# Designing a minibinder against a mannose-6-phosphate isomerase type II C-terminal domain-containing protein

The target is a mannose-6-phosphate isomerase type II C-terminal domain-containing protein.

Target sequence: MSLERSDRPWGNYEVLLETSTHKIKTITVKPGARLSLQRHQKRAEHWFIVSGTALVTIAENKFEKTANSSVDIEIGQLHRIENIGRTDLIFIEVQTGTYFGEDDIERVEDDFGRA

Starting binder: DEEELSEEDYDALDLIRYYAERYRNDLLRLFVFSVRLIDEMSPPAKRRIARWFERRADNPAFREMASIVRLMMQ

This is the structural model for those sequences.
């Protein structure tokens, strides 16, 4: 099963694998919720939409993404994912890099007061 | 290109291919059941399973599995 599960106001995530160079999660986002607008300096991310409908922000651009599509986030890029559908949004996140600590996360906007 | 693999590598390859056929349209289950097998494989075994998925990338789940395996090799 998962190494770690974390419940958040927007949904939850489960950590499936963590090594020195990868951290892999499944992430579930409730209808109408969105994660913080954030960036980080020591990791890149790959997102794959398993189900649901997402509005993805990368830098100044927004894209709608549905099942079987993916997104790549480069180190330092501002990004956010929002569930604009009526069902849970589920995606896989593969973090790559050498450091995955939360002190590398810069939250620029956060609906839940963590910025 | 071809490198001798351990028995554990061959077992993992067989099992991942079995899950791939069983869960062809369910990337989440395919990945959840395969991820630790992939992580524990030798580099040549990882290359072999990545190529196996790449040759079948007309299936979106297999295309994504190939991408993830390649990321896990970095």
């Amino acid at each position: 099963m998962s190494l770690e599960r974390s419940d958040r106001p927007w949904g939850n995530y489960e950590v499936l694998l963590e090594t020195s160079t990868h951290k892999i999660k499944t992430i579930t986002v409730k209808p109408g919720a969105r994660l913080s607008l954030q960036r980080h300096q020591k990791r890149a991310e790959h997102w794959f939409i398993v189900s649901g409908t997402a509005l993805v922000t990368i830098a100044e651009n927004k894209f709608e993404k549905t099942a079987n599509s993916s997104v790549d986030i480069e180190i330092g890029q501002l990004h956010r994912i929002e569930n604009i559908g009526r069902t849970d949004l589920i995606f896989i996140e593969v973090q790559t890099g050498t450091y995955f600590g939360e002190d590398d996360i810069e939250r620029v906007e956060d609906d839940f007061g963590r910025a | 290109d071809e490198e001798e693999l351990s028995e554990e590598d061959y077992d993992a390859l067989d099992l991942i291919r079995y899950y791939a056929e069983r869960y062809r349209n369910d990337l989440l289950r395919l990945f959840v059941f395969s991820v630790r097998l992939i992580d524990e494989m030798s580099p040549p075994a990882k290359r072999r399973i990545a190529r196996w998925f790449e040759r079948r990338a007309d299936n979106p789940a297999f295309r994504e599995m190939a991408s993830i395996v390649r990321l896990m090799m970095q």

Every structure and outcome here is a model's prediction, and none has been measured in an experiment.

## Helix 2 and helix 4 against the target's strands

The first trial makes three substitutions in the binder's helix 2: L28A, V35L and R36Q. Leu28 rests on the target's Thr26 and Ile92, Val35 rests on Leu17, and Arg36 grazes Leu3, Leu16 and Leu17. The variant is predicted to bind more weakly than the start. Leu35 adds the target's Leu16, but Ala28 only brushes Val50, Gln36 only brushes Leu17, and the binder's Ile68 leaves Val94. Lost packing may outweigh the gain.

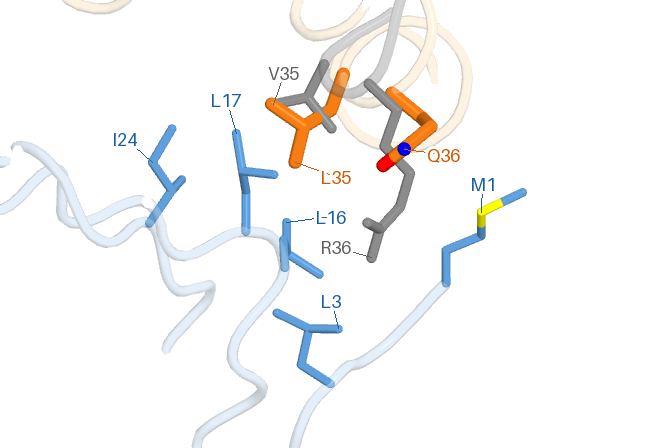
V35L and R36Q near the target's Leu3, Leu16 and Leu17, with old side chains gray, new ones orange and target residues blue. Dashes in these pictures mark polar contacts in a single prediction; the text follows the consensus of the predictions, so the two can differ.

Next comes M72K in helix 4, where methionine lies against the target's Ile24 and hydrogen-bonds through its backbone to His22. Predicted affinity is far lower, and the model cannot place the binder with confidence. A charge probably sits poorly against isoleucine.

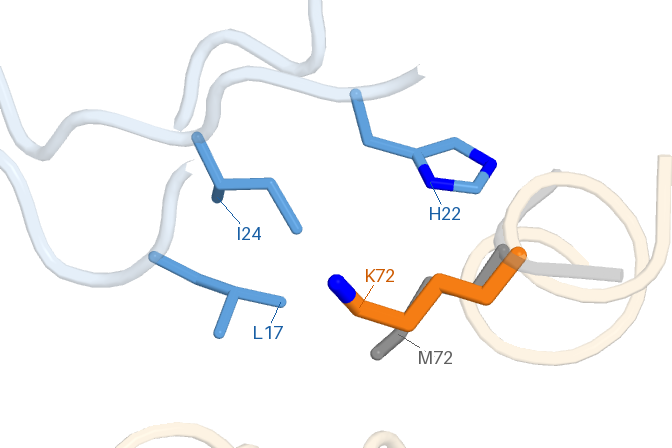
M72K overlaid on the starting pose, with the target's Leu17, His22 and Ile24.

M72E puts the opposite charge in place of that same methionine beside the target's Ile24. It comes out far behind in the prediction, again without a reliable pose. Since both signs fare badly, the likely problem is the cost of stripping water from a charged group at a nonpolar contact.

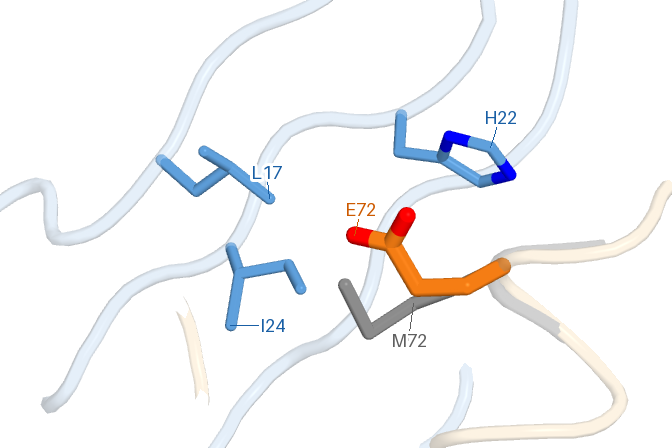
M72E overlaid on the starting pose, beside the target's His22 and Ile24.

F31W enlarges a helix 2 ring that spans the target's Leu16, Ile24 and Ile92. The result is inferior by the score. Trp31 keeps both isoleucines but loses Leu16, and the binder's Gln74 gives up its backbone hydrogen bond to His22. The larger ring may not seat as well.

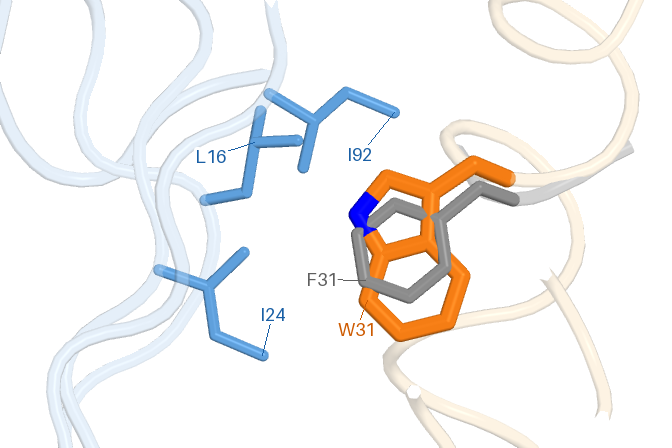
F31W among the target's Leu16, Ile24 and Ile92.

One position along, V32K replaces a valine that touches the target's Leu16. This design is predicted to bind more tightly and becomes the current lead. Lys32 still lies against Leu16 and adds a salt bridge to the target's Glu14. Lysine probably suits the spot because its hydrocarbon stem can pack while its charged tip reaches a partner.

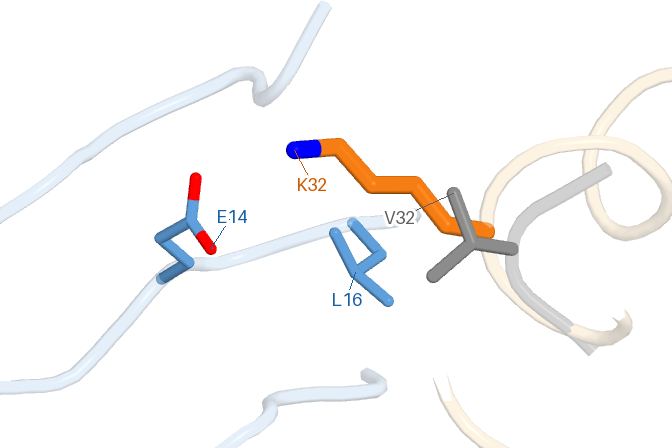
V32K with the target's Glu14 and Leu16.

L71K tries lysine in helix 4, where Leu71 contacts the target's His46, Val94 and Thr96 and makes a backbone hydrogen bond to His22. The variant falls far behind the current lead in the prediction, with no dependable pose. Here the charge probably disrupts close packing without earning a salt bridge in return.

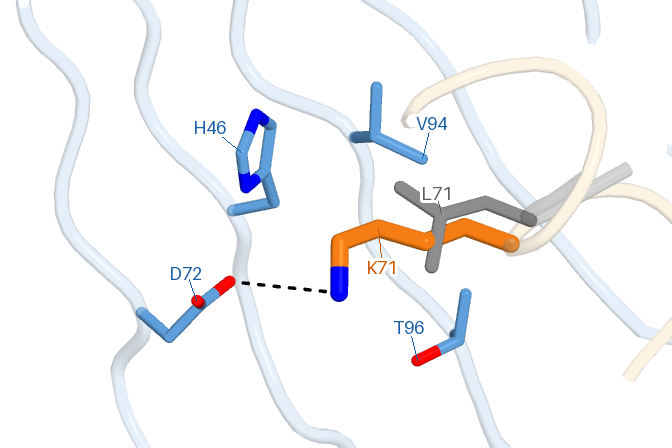
L71K near the target's His46, Val94 and Thr96.

## The middle of helix 2 and its neighbors

The next trial pairs L28I with K32L. Leu28 touches the target's Thr26, Val50 and Ile92, while Lys32 engages Glu14 and Leu16. Predicted affinity is lower. Ile28 keeps the same partners, but Leu32 merely skims Met1 and Leu16, and the binder's Gln74 loses its bond to His22. The missing salt bridge is the likeliest cause, though the substitutions are not tested apart.

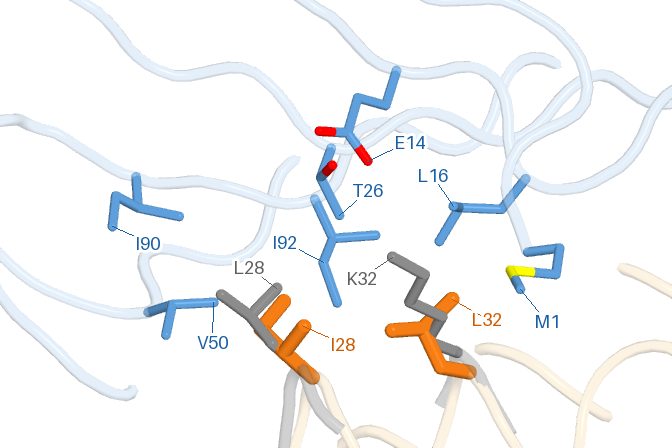
L28I and K32L with the target's Glu14, Leu16, Thr26, Val50 and Ile92.

L28N and R36Q replace the leucine on the target's Thr26, Val50 and Ile92 and an arginine that hardly reaches Leu3. The pair is far inferior by the score, and its placement is uncertain. Because Arg36 makes so little contact, suspicion falls on the polar asparagine facing a largely nonpolar patch.

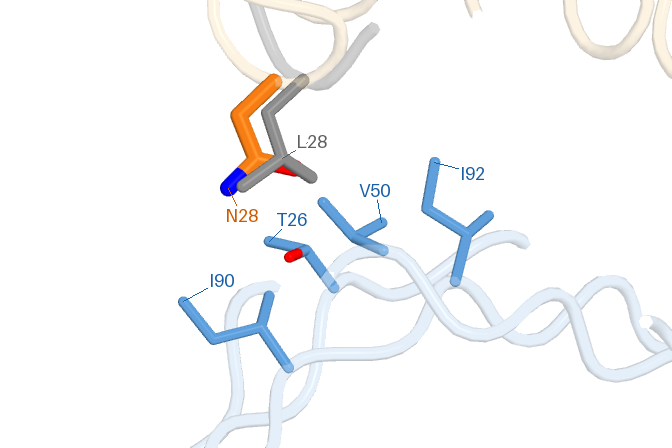
L28N beside the target's Thr26, Val50, Ile90 and Ile92.

F31Y, D39R and M72A arrive together. In the current lead, Phe31 meets the target's Leu16 and Ile24, Asp39 leans on Leu17, and Met72 covers Ile24. This variant is predicted to bind far more weakly, and no convincing complex emerges. An added hydroxyl, a reversed charge and a shortened side chain could each contribute.

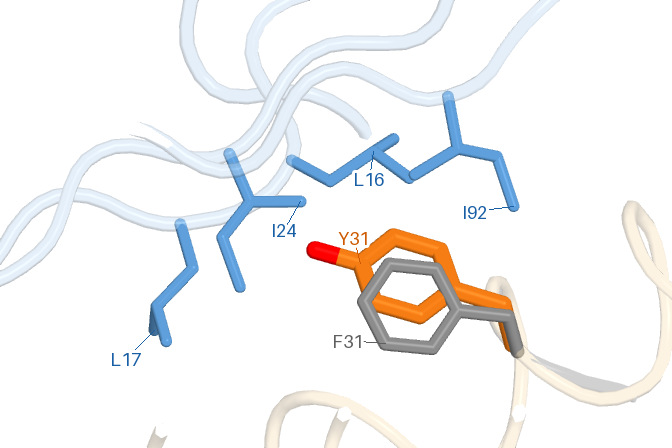
F31Y overlaid on the lead's pose, among the target's Leu16, Ile24 and Ile92.

Another trio is L27F, R36Q and M72L. Leu27 in helix 2 sits on the target's Phe48 and Ile92, Arg36 brushes Leu3, and Met72 rests on Ile24. The combination comes out ahead in the prediction and is the new lead. Phe27 adds the target's Val50, Leu72 packs against His22, and Gln36 has no lasting contact. Elsewhere in the binder, Phe31 gains Ile92 as Ile68 loses it, and Gln74 releases His22. Fuller coverage by the new ring is a plausible reason, but no substitution can take sole credit.

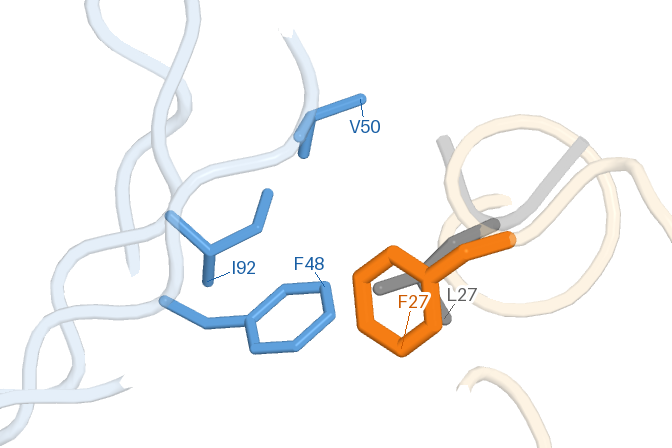
L27F with the target's Phe48, Val50 and Ile92.

## Around the target's Phe48 and Ile92

F31Q and R63E alter the ring on the target's Leu16, Ile24 and Ile92 and a helix 4 arginine that hydrogen-bonds to the backbone of Asn68. Predicted affinity is much lower, with no trustworthy pose. Glutamine is a poor stand-in for a hydrophobic ring, and glutamate cannot donate arginine's hydrogen bond, so either could be responsible.

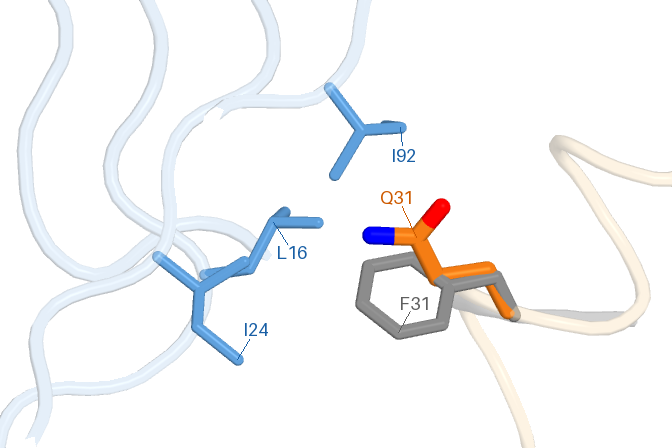
F31Q overlaid on the lead's pose, with the target's Leu16, Ile24 and Ile92.

The following trial combines L28T, F31L and E64H. By now Leu28 only grazes the target's Thr26, Val50, Ile90 and Ile92. Phe31 spans Leu16, Ile24 and Ile92, and Glu64 in helix 4 packs on His46 and Phe48 while hydrogen-bonding to His46. The variant is about level by the score, so the lead stays.

Thr28 makes only light contact and Leu31 loses the target's Ile24, while His64 touches Phe48 and Asn68 and bonds to the latter's backbone. The binder's Ser67 and Ile68 also reach Phe48, and Val35 reaches Leu16. Gains and losses may simply cancel.

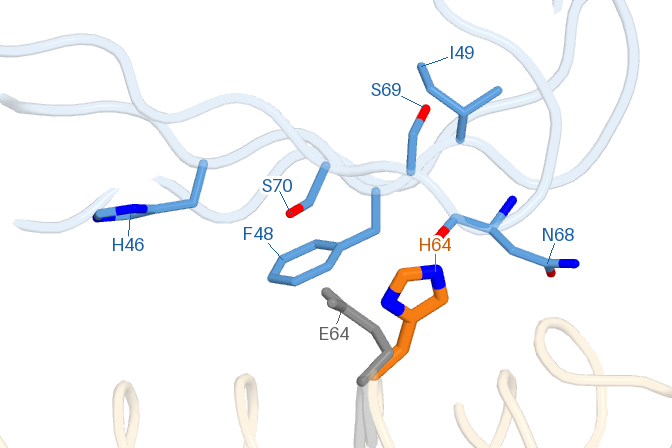
E64H near the target's His46, Phe48 and Asn68.

F27L, L71A and L72M change the residues that cover, in turn, the target's Phe48, Val50 and Ile92, its His46 and Val94, and its His22. The design lands far behind in the prediction and lacks a confident placement. Leu27 and Met72 both appear in earlier leads, which points to Ala71, probably too short to cover His46 and Val94.

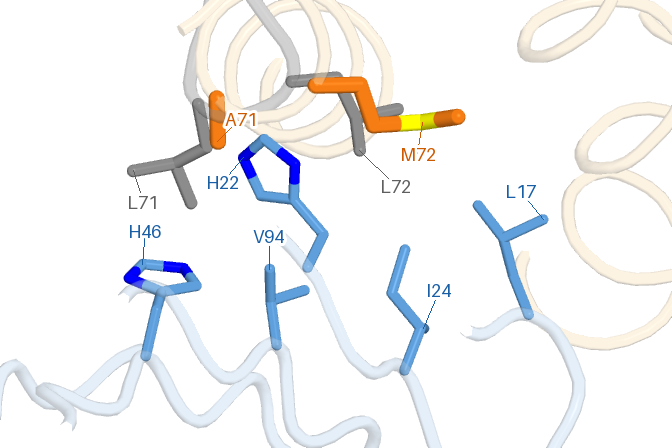
L71A and L72M with the target's His22, Ile24, His46 and Val94.

F27Y and V35Y put tyrosines in place of the ring on the target's Phe48, Val50 and Ile92 and the valine on Leu17. The pair is predicted to bind much more weakly, and the model settles on no clear pose. A buried hydroxyl at 27 or crowding at 35 could explain it.

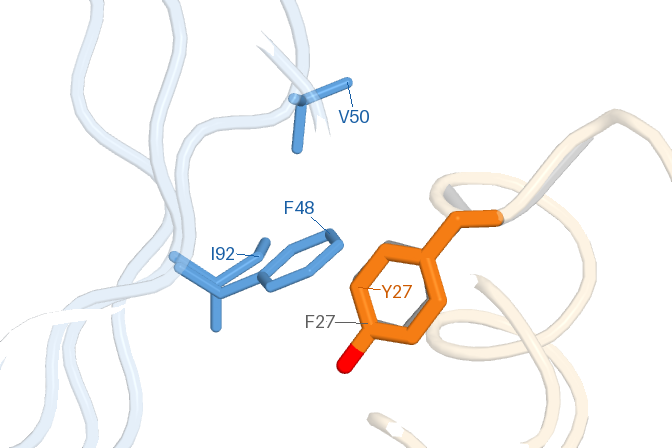
F27Y against the target's Phe48, Val50 and Ile92.

E64I, on its own, replaces the glutamate that bonds to the target's His46 and leans on Phe48. Predicted affinity is essentially unchanged, and the lead is kept. Ile64 retains only Phe48. The binder's Ser67 gains that ring as Phe27 loses it, and Leu28 settles onto Val50 and Ile90. The hydrogen bond to His46 therefore looks dispensable, at least when other packing is available.

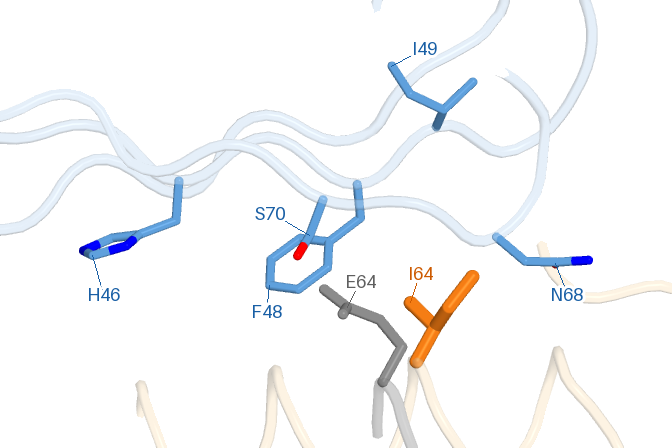
E64I beside the target's His46 and Phe48.

## The target's Leu17, His46 and the surface between

V35R, D39Q and E64G replace both binder residues on the target's Leu17, along with the glutamate on His46 and Phe48. The variant is far inferior by the score and has no reliable pose. Arginine brings charge to a nonpolar contact, while glycine removes packing and tends to weaken a helix, but their effects cannot be separated.

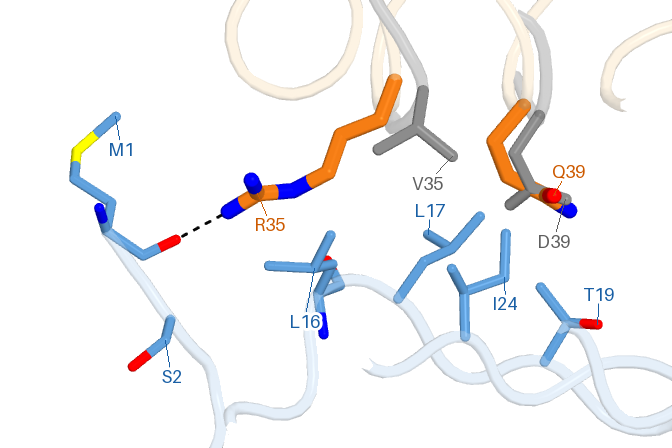
V35R and D39Q near the target's Leu16, Leu17 and Thr19.

L28N returns, this time with L71I. Leu28 lightly touches the target's Thr26, Val50, Ile90 and Ile92, and Leu71 packs on His46 and Val94 with its backbone bonded to His22. Predicted affinity is far lower. Asn28 skims only Thr26 and Val50, Ile71 keeps both histidines but loses Val94, and the binder's Phe33 picks up Met1. These modest shifts hardly explain so large a drop, though both variants carrying Asn28 fare badly.

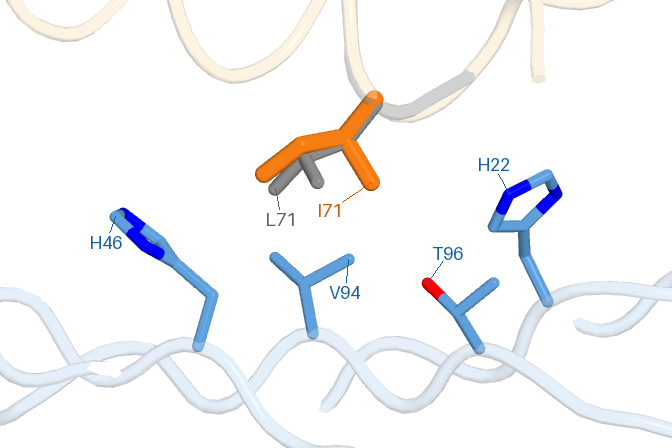
L71I with the target's His22, His46, Val94 and Thr96.

F31W is tried again on the current lead, whose Phe31 touches the target's Leu16, Ile24 and Ile92. It comes out behind in the prediction. Trp31 holds only Ile24, although the binder's Leu28 gains Val50. In both backgrounds the bigger ring reaches fewer partners, suggesting a mismatch in shape.

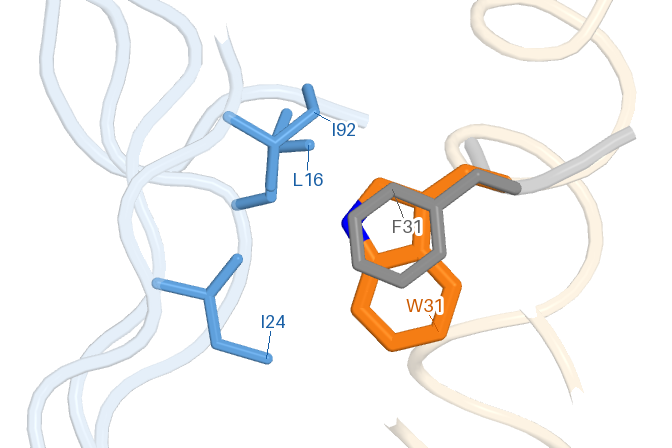
F31W in the newer lead, among the target's Leu16, Ile24 and Ile92.

A61L and L71I both lie in helix 4. Ala61 has no persistent contact with the target, while Leu71 engages His22, His46 and Val94. The design is predicted to bind more tightly and takes the lead. Leu61 reaches the target's Phe48, and Ile71 again keeps the histidines without Val94. The binder's Leu28 firms up on Val50 and Ile90, Leu72 gains Ile24, and Phe27 leaves Val50.

The new packing on Phe48 may drive the gain, though A61L is never tested alone. Ile71 is evidently acceptable here, which strengthens the case against Asn28 in the earlier pairing.

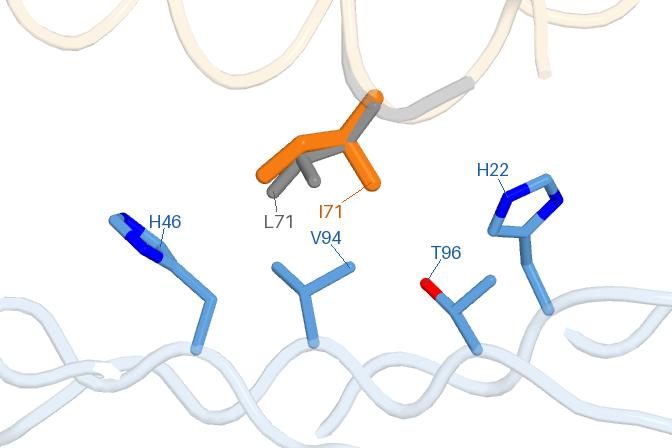
L71I in this variant, beside the target's His22, His46 and Val94.

## The whole interface

That design is the best overall, carrying L27F, V32K, R36Q, A61L, L71I and M72L. Its predicted affinity is far higher than the start's, and its interface is modelled with confidence.

Final binder: DEEELSEEDYDALDLIRYYAERYRNDFLRLFKFSVQLIDEMSPPAKRRIARWFERRADNPLFREMASIVRILMQ

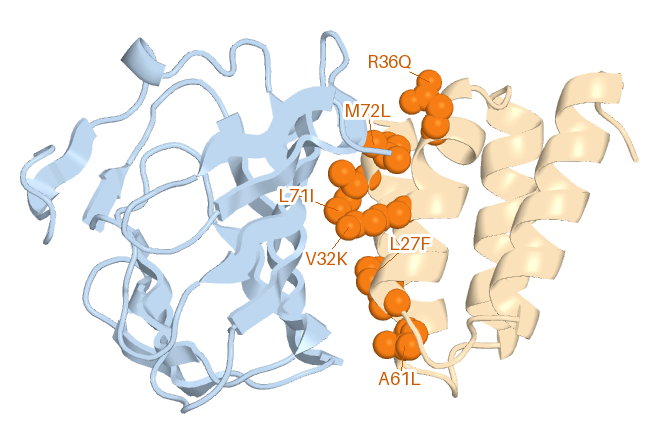
The final complex, with the target pale blue, the binder pale orange and side chains that differ from the start as orange spheres.

The predictions favor a binder that covers the target's exposed strands with well-fitted hydrophobic side chains. In helix 2, that means Phe27 on the target's Phe48 and Ile92, Leu28 on Val50 and Ile90, Phe31 across Leu16, Ile24 and Ile92, and Val35 on Leu17. Lysine is favored at 32, where it can pair with the target's Glu14.

In helix 4, the favored design places Leu61 on the target's Phe48, Ile68 on Val94, Ile71 on His46 and Leu72 on His22 and Ile24. Position 64 is more permissive, accepting glutamate, isoleucine or, alongside other changes, histidine, all of which touch Phe48.

The clearest things to avoid are lysine at 71, either charge at 72 and tryptophan at 31. With less certainty, since they appear only in combinations, the predictions also disfavor asparagine at 28, alanine at 71, polar groups at 27 and 31, and large or charged residues at 35.